Reading substitutions in a minibinder against a WGR domain-containing protein

The target is a WGR domain-containing protein from Chromatiaceae, and its sequence here may cover just one domain: MRRWVNAETFRYYQADLIQDLFGEWSVITAWGGLGTCRGQLRKVWVANREEGEKQLLAIDKRRRQRGYCSIPHEHDGDDMDA

The binder is an 82-residue helical minibinder, which starts as: SAEFERELNKPEVSGILAEFAYDLKKMIQQMPQEEKAAAIRKMLRDVKKLKKEHPKNKQLVRFLTILMKMLRILLKEALAAQ

This is the structural model for those sequences.
């Protein structure tokens, strides 16, 4: 999962490329800001993994252009793990 | 730091606020030491601006107030490490 934050507006953007039980690929995006109870969520079917990866690269480019910074997921985020 | 983690784990800190505070901490930790204090001070100014833009959104104001407290902890730590 990829995560971006805008430290000027305190908004977040997340994207994950997943494969379901039937082998079909989707890009799931979620976004919002502080003070929202629940963000917005969007699912987009993609033909294969490579098309999903192209969408993630395009998302990263657009997020950076809009003042977002990418957050390393493996160093933190949702789970500190044991 | 222990102080930051203690504030993060308080019951009034929502999951979204906690994730955001931790994301900002990670961004700050990746900066050169000499840039950290200036970046945190900018984040504090941006939080104050956002509070002024949404005075009637009491939940957002509450979240931003808590976020400012956490950013002040990070600022104190960054100044101590100079």
């Amino acid at each position: 999962m990829r995560r971006w934050v805008n430290a000027e507006t305190f908004r977040y953007y997340q994207a994950d490329l997943i494969q379901d039980l039937f082998g079909e690929w989707s890009v799931i995006t979620a976004w919002g800001g502080l003070g929202t109870c629940r963000g917005q969520l969007r699912k987009v079917w993609v033909a294969n993994r490579e098309e999903g990866e192209k969408q993630l690269l395009a998302i990263d480019k657009r997020r950076r252009q809009r003042g977002y910074c990418s957050i390393p997921h493996e160093h933190d985020g949702d789970d500190m793990d044991a | 730091s222990a102080e930051f983690e203690r504030e993060l784990n308080k019951p009034e800190v929502s999951g979204i606020l906690a994730e955001f505070a931790y994301d900002l901490k990670k961004m700050i930790q990746q900066m050169p030491q000499e840039e950290k204090a200036a970046a945190i001070r900018k984040m504090l100014r941006d939080v104050k601006k956002l509070k002024k833009e949404h005075p009637k959104n009491k939940q957002l104001v509450r979240f931003l107030t808590i976020l400012m407290k956490m950013l002040r902890i990070l600022l104190k730590e960054a100044l101590a490490a100079q």

The target's site includes strand residues such as R3, V5, F10, R11 and Y12, with loops at A7 to T9, L34 to R38 and around C69 to E74. Every structure and every effect on binding described here comes from computation, with no experiment behind it. Each mutant is compared with the working design, meaning the best design so far.

Problem. Binder L50, in helix 3, has no assignable contacts because the starting design cannot be placed reliably on the target. Rank L50H against the start: which is predicted to bind more strongly?

Solution. The mutant, by a wide margin, and it becomes the working design. H50 rests against target T9 and F10, suggesting that a flat ring suits this spot beside an aromatic side chain.

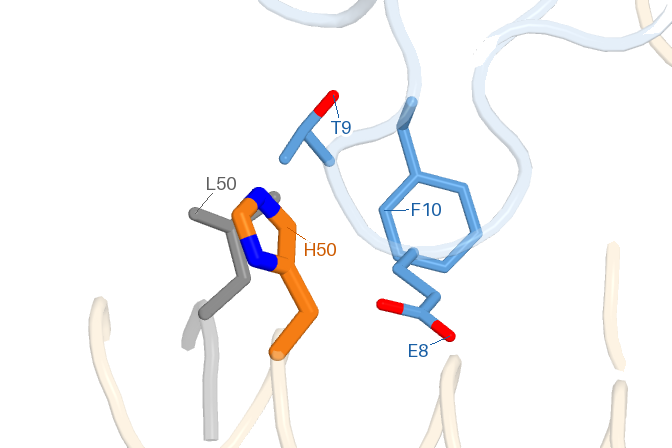
L50H near target E8, T9 and F10, with the old side chain gray, the new one orange and target residues blue. Only one of the repeated predictions is pictured each time, with dashes for its possible hydrogen bonds; the text follows the consensus of the predictions, so the two can differ.

Problem. Binder I16, in helix 2, lies against target Y12. If the working design acquires I16K, which way does predicted binding move?

Solution. Probably nowhere, so I16 stays. Lysine also contacts Y12, and its long carbon stem may stand in for isoleucine.

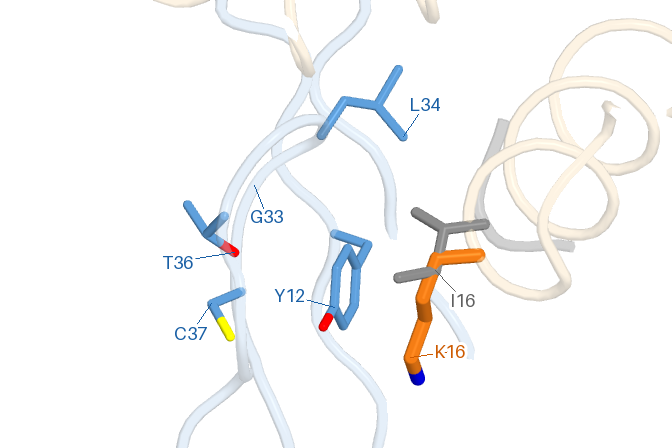
I16K near target Y12, L34 and C37.

Problem. Binder F20, in helix 2, contacts target V5, F10, R11 and L34, while binder F63, in helix 4, meets target L34 and G35. Is the F20V, F63V mutant a stronger predicted binder?

Solution. No, it is predicted to be far weaker. Both valines reach only target L34, and binder L64 loses target F10. The smaller side chains probably leave the interface underfilled, though neither can be blamed alone.

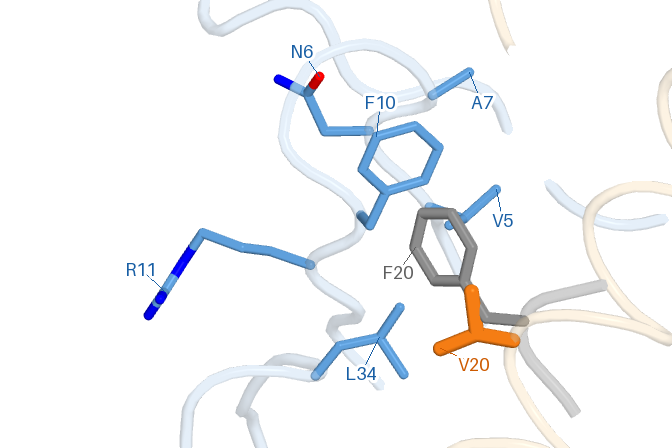
F20V near target V5, F10, R11 and L34.

Problem. Binder K42, in helix 3, forms a salt bridge with target E8. Is K42G expected to make a weaker or stronger partner?

Solution. Weaker, by prediction. Glycine makes no lasting target contact. Leaving E8 without a polar partner is a likely cost, and glycine may also loosen the helix.

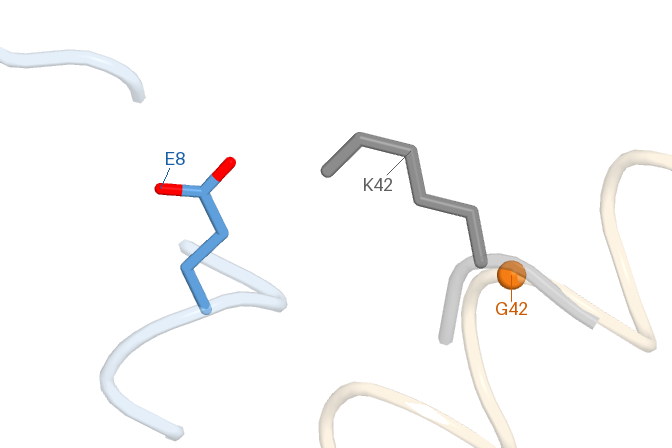
K42G near target E8.

Problem. In helix 2, binder E19 forms a salt bridge with target R3, and binder Y22 grazes target E74. Rank E19T with Y22R against the working design: which has stronger modelled binding?

Solution. The mutant is modelled as stronger, and both substitutions carry forward. T19 only brushes R3, and R22 holds no consistent contact. These contacts do not explain the gain, and the two effects cannot be separated.

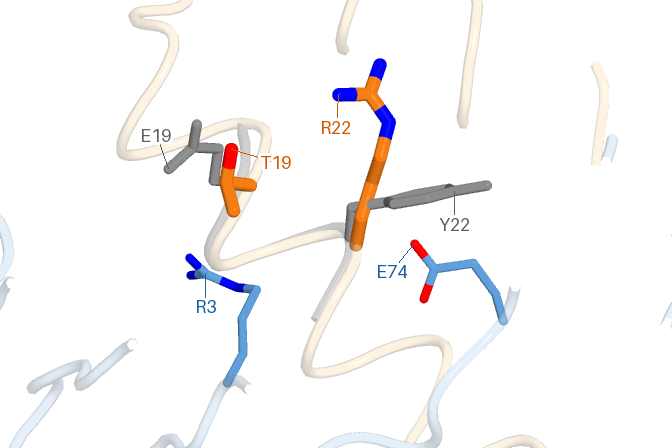
E19T and Y22R near target R3 and E74.

Problem. Binder L24, in helix 2, lightly touches target V5 and A7. With L24G, which direction would computed binding take?

Solution. Most likely steeply downward, and the mutant has no dependable placement on the target. Leucine's light contacts hardly account for this. Glycine may instead destabilize the helix or remove packing within the binder.

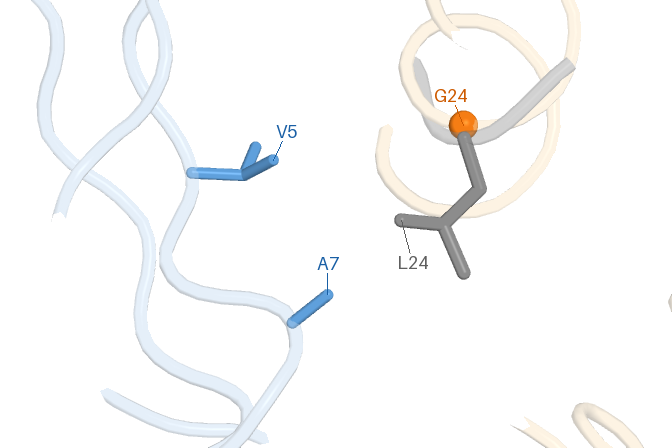
L24G, laid onto the earlier design's pose, near target V5 and A7.

Problem. Binder M27, in helix 2, sits against target C69 and I71. Is M27Y predicted to bind more strongly?

Solution. No, predicted binding is about equal, and M27 stays. Tyrosine keeps C69 but loses I71, while binder H50 picks up target T9, a contact that comes and goes between models. The changes may offset each other.

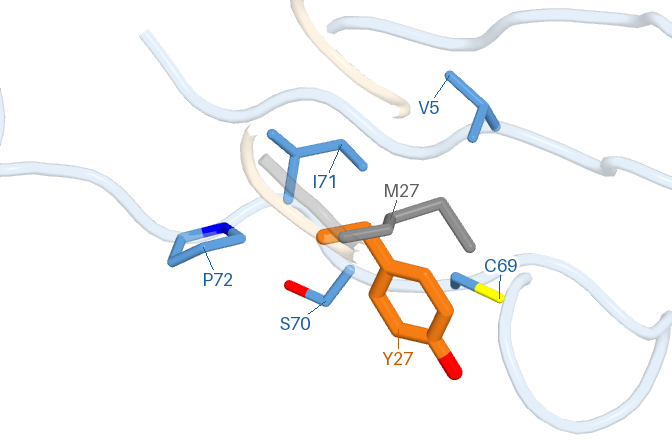
M27Y near target C69, I71 and P72.

Problem. In helix 2, binder L17 skims target L34, and binder F20 nestles among target V5, F10, R11 and L34. Does L17F with F20L make a weaker or stronger predicted partner?

Solution. Far weaker in the prediction, with no reliable bound arrangement. Leucine may fail to fill the space of the F20 ring, or the new ring at 17 may crowd its neighbors.

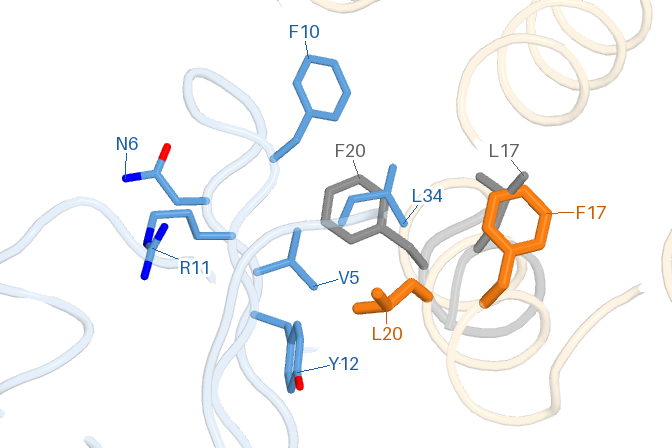
L17F and F20L near target V5, F10, R11 and L34.

Problem. Binder H50 currently contacts target F10 alone. Rank H50F against the working design: which is expected to bind more strongly?

Solution. Neither; they look equivalent, and H50 stays. Phenylalanine lies against target T9 and F10, suggesting that ring shape matters more here than histidine's polar atoms.

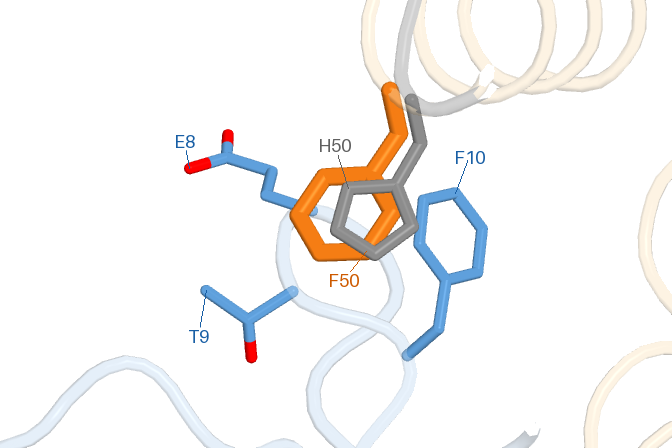
H50F near target E8, T9 and F10.

Problem. In helix 3, binder K42 pairs with target E8, while binder D46 puts a like charge near that glutamate. If K42N and D46Y enter together, where does predicted binding go?

Solution. Downward, most likely. N42 makes no stable contact, and Y46 leans on target E8 and F10. The added packing may not make up for E8 losing its polar partner.

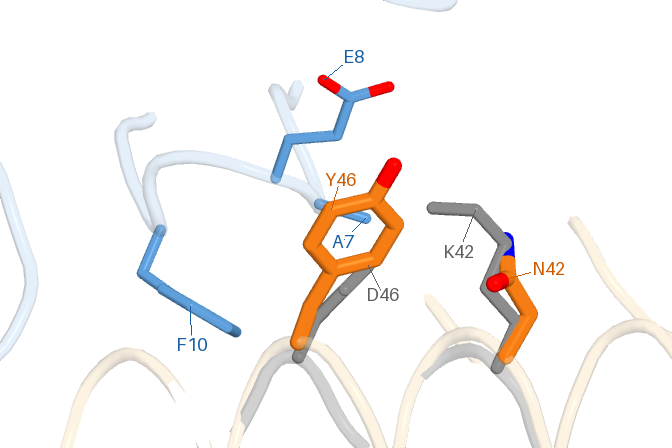
K42N and D46Y near target A7, E8 and F10.

Problem. Binder H50 sets its ring against target F10. Is H50V a stronger binder in the model?

Solution. No, it is modelled as weaker. Valine still touches F10. Binder F20, D46 and Q59 gain contacts with target Y12, F10 and C37 respectively, while binder F63 loses target G35. Since valine and leucine both trail histidine, position 50 seems to favor a ring.

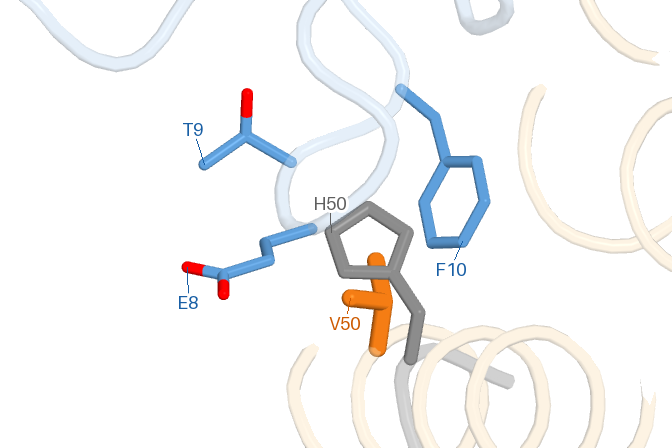
H50V near target E8, T9 and F10.

Problem. Binder F63, in helix 4, covers target L34 and G35. Is F63E a weaker or stronger predicted partner?

Solution. Stronger, the prediction suggests, and F63E joins the working design. Glutamate hydrogen-bonds to the backbone of target G35, and binder Q59 to that of target T36. Binder L17 and H50 also settle against target L34 and T9 respectively. Pairing with the loop's exposed backbone may seat the whole binder better.

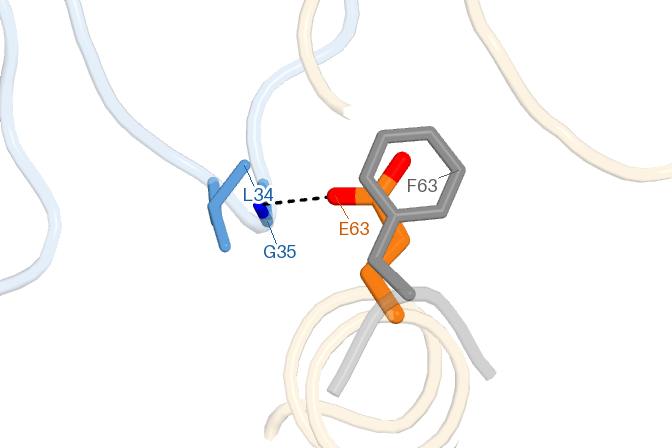
F63E near target L34 and G35.

Problem. Binder F20 contacts target V5, F10, R11 and L34, and binder L24 grazes target V5 and A7. Rank F20V with L24A against the working design: which has stronger computed binding?

Solution. The working design, by far. The mutant cannot be placed with confidence. Shrinking both side chains probably removes interface packing and support for helix 2, in unknown proportions.

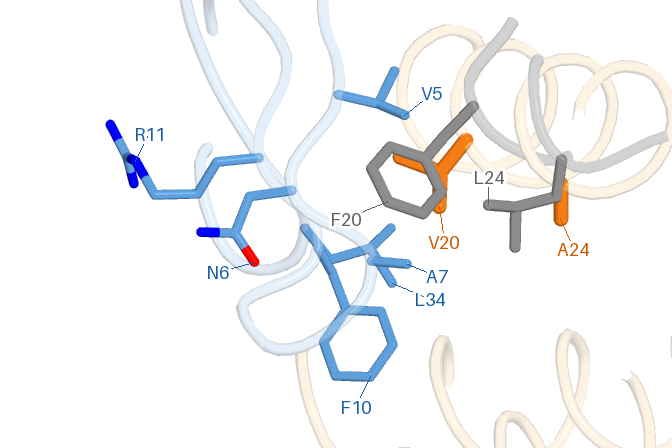
F20V and L24A near target V5, A7, F10, R11 and L34.

Problem. Binder K26, in helix 2, runs along target I71, P72 and E74. Which way would K26V move predicted binding?

Solution. It probably stays flat, and K26 remains. Valine keeps I71 and P72 but not E74, and binder D23 loses its packing against target R3. A positive charge at 26 seems dispensable.

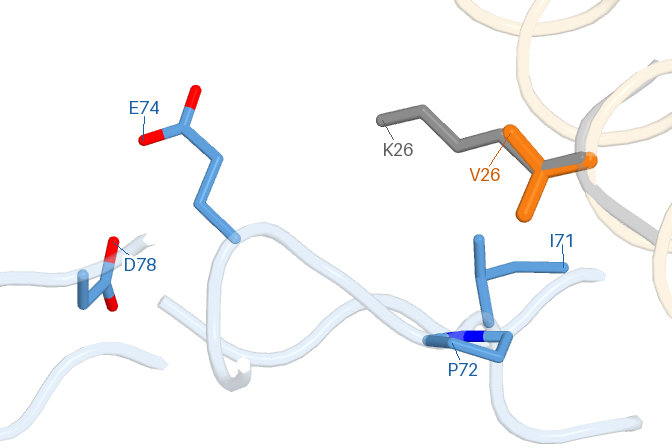
K26V near target I71, P72 and E74.

Problem. With E63 in the binder, its H50 touches both target T9 and F10. Is H50F a stronger predicted binder in this setting?

Solution. No, it is expected to bind about as well, so H50 stays. Phenylalanine keeps both contacts, and binder Q59 adds packing against target T36. Again, either ring appears to serve.

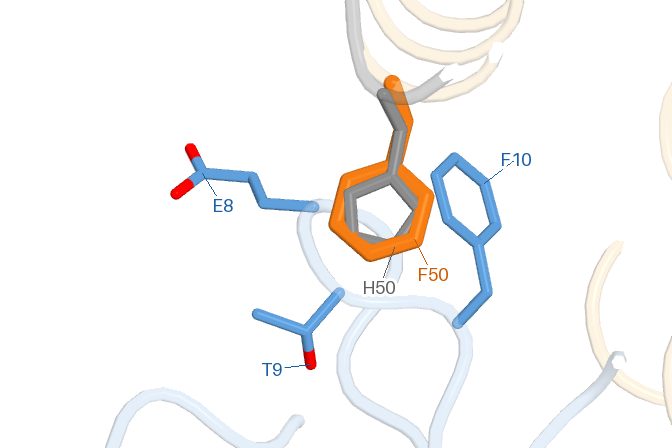
H50F beside target E8, T9 and F10.

Problem. Binder N57, in a loop, just reaches target G35. Is N57S a weaker or stronger modelled partner?

Solution. Apparently neither, and N57 stays. Serine has no persistent target contact, and binder Q59 loses its hydrogen bond to the backbone of target T36, suggesting that this bond contributes little alone.

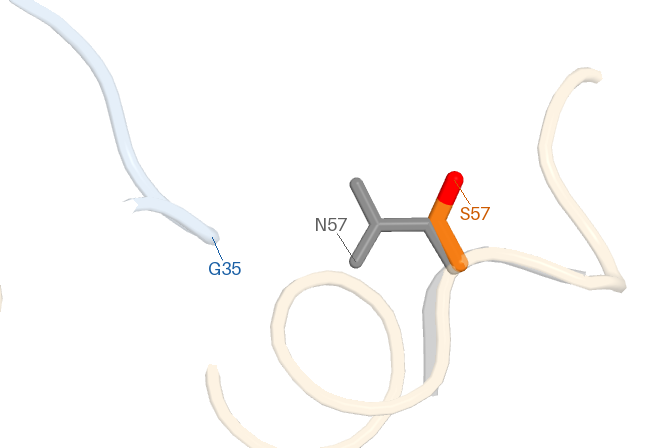
N57S near target G35.

Problem. Binder D46 holds its negative charge close to target E8. Rank D46Y alone against the working design: which is predicted to bind more strongly?

Solution. Neither; they look level, and D46 stays. Tyrosine contacts target E8 and F10 and hydrogen-bonds to E8, while binder K42 loses its salt bridge. One polar interaction may replace the other, whereas the K42N, D46Y mutant has neither.

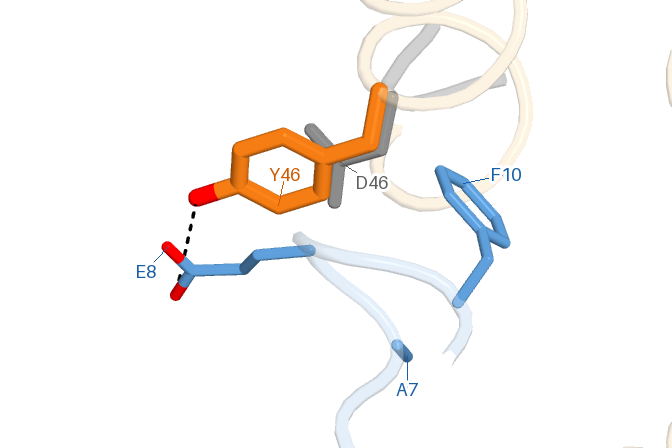
D46Y near target A7, E8 and F10.

Problem. Binder Q30, in helix 2, rests on target P72, and binder V47, in helix 3, on target F10. With Q30Y and V47I, which way would computed binding move?

Solution. Probably nowhere, so neither is kept. Each larger side chain touches the same partner as before, and the extra bulk seems to add little.

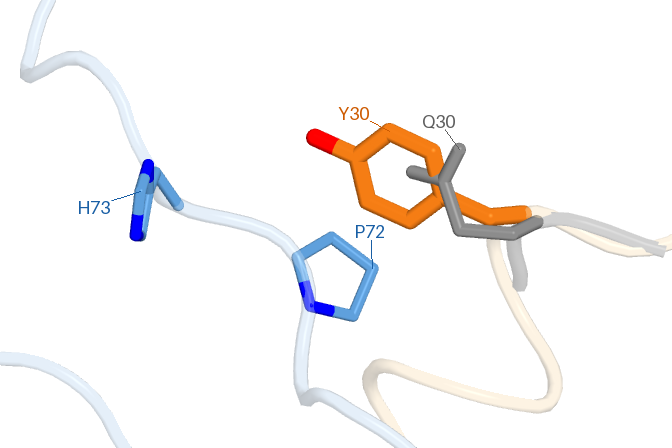
Q30Y near target P72 and H73.

Problem. Binder Q59, in helix 4, contacts target G35 and hydrogen-bonds to the backbone of target T36. Is Q59A a stronger predicted binder?

Solution. No, its predicted binding is about the same, and Q59 stays. Alanine keeps the G35 contact without the hydrogen bond, which again looks dispensable.

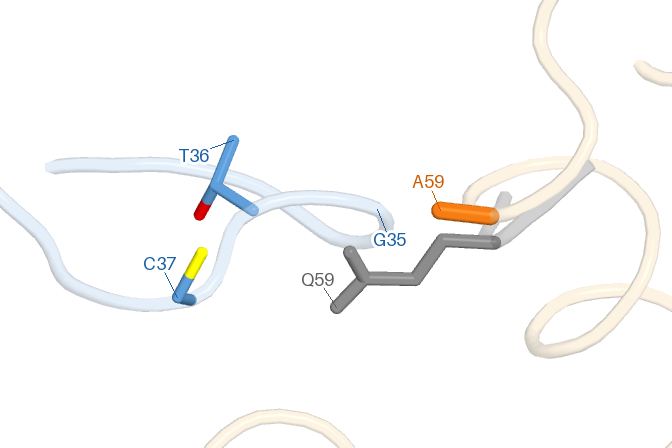
Q59A near target G35, T36 and C37.

The best design overall carries E19T, Y22R, L50H and F63E. It has a confidently modelled interface and is predicted to bind far better than the start. Its sequence is: SAEFERELNKPEVSGILATFARDLKKMIQQMPQEEKAAAIRKMLRDVKKHKKEHPKNKQLVRELTILMKMLRILLKEALAAQ

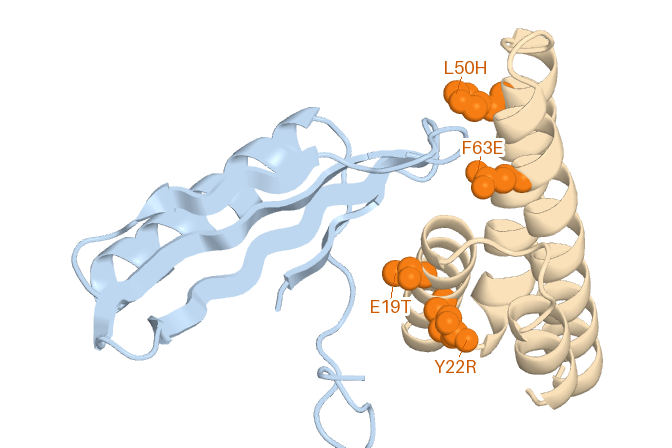
The final complex, with the target pale blue, the binder pale orange and side chains that differ from the start as orange spheres.

The predictions favor a binder that gathers nonpolar side chains around target F10 and L34. Binder F20 touches both, with V47, L64 and L67 joining it on the first and L17 and L60 on the second. At binder position 50 they favor a ring, histidine or phenylalanine, over leucine or valine. They also favor keeping F20 and L24 in helix 2: every mutant that shrinks either fares far worse, although F20 is never changed alone.

Around this center, the predictions favor a polar partner for target E8, such as binder K42, and a glutamate at binder position 63 that reaches the backbone of target G35. Binder T19 and R22 are favored as a pair, for reasons the contacts leave open. Binder positions 16, 26, 27, 30, 47, 57 and 59 tolerate the substitutions tried. The changes to avoid, by prediction, are glycine at 24 or 42, loss of the ring at 50, thinner packing around 20, and leaving target E8 with neither a salt bridge nor a hydrogen bond.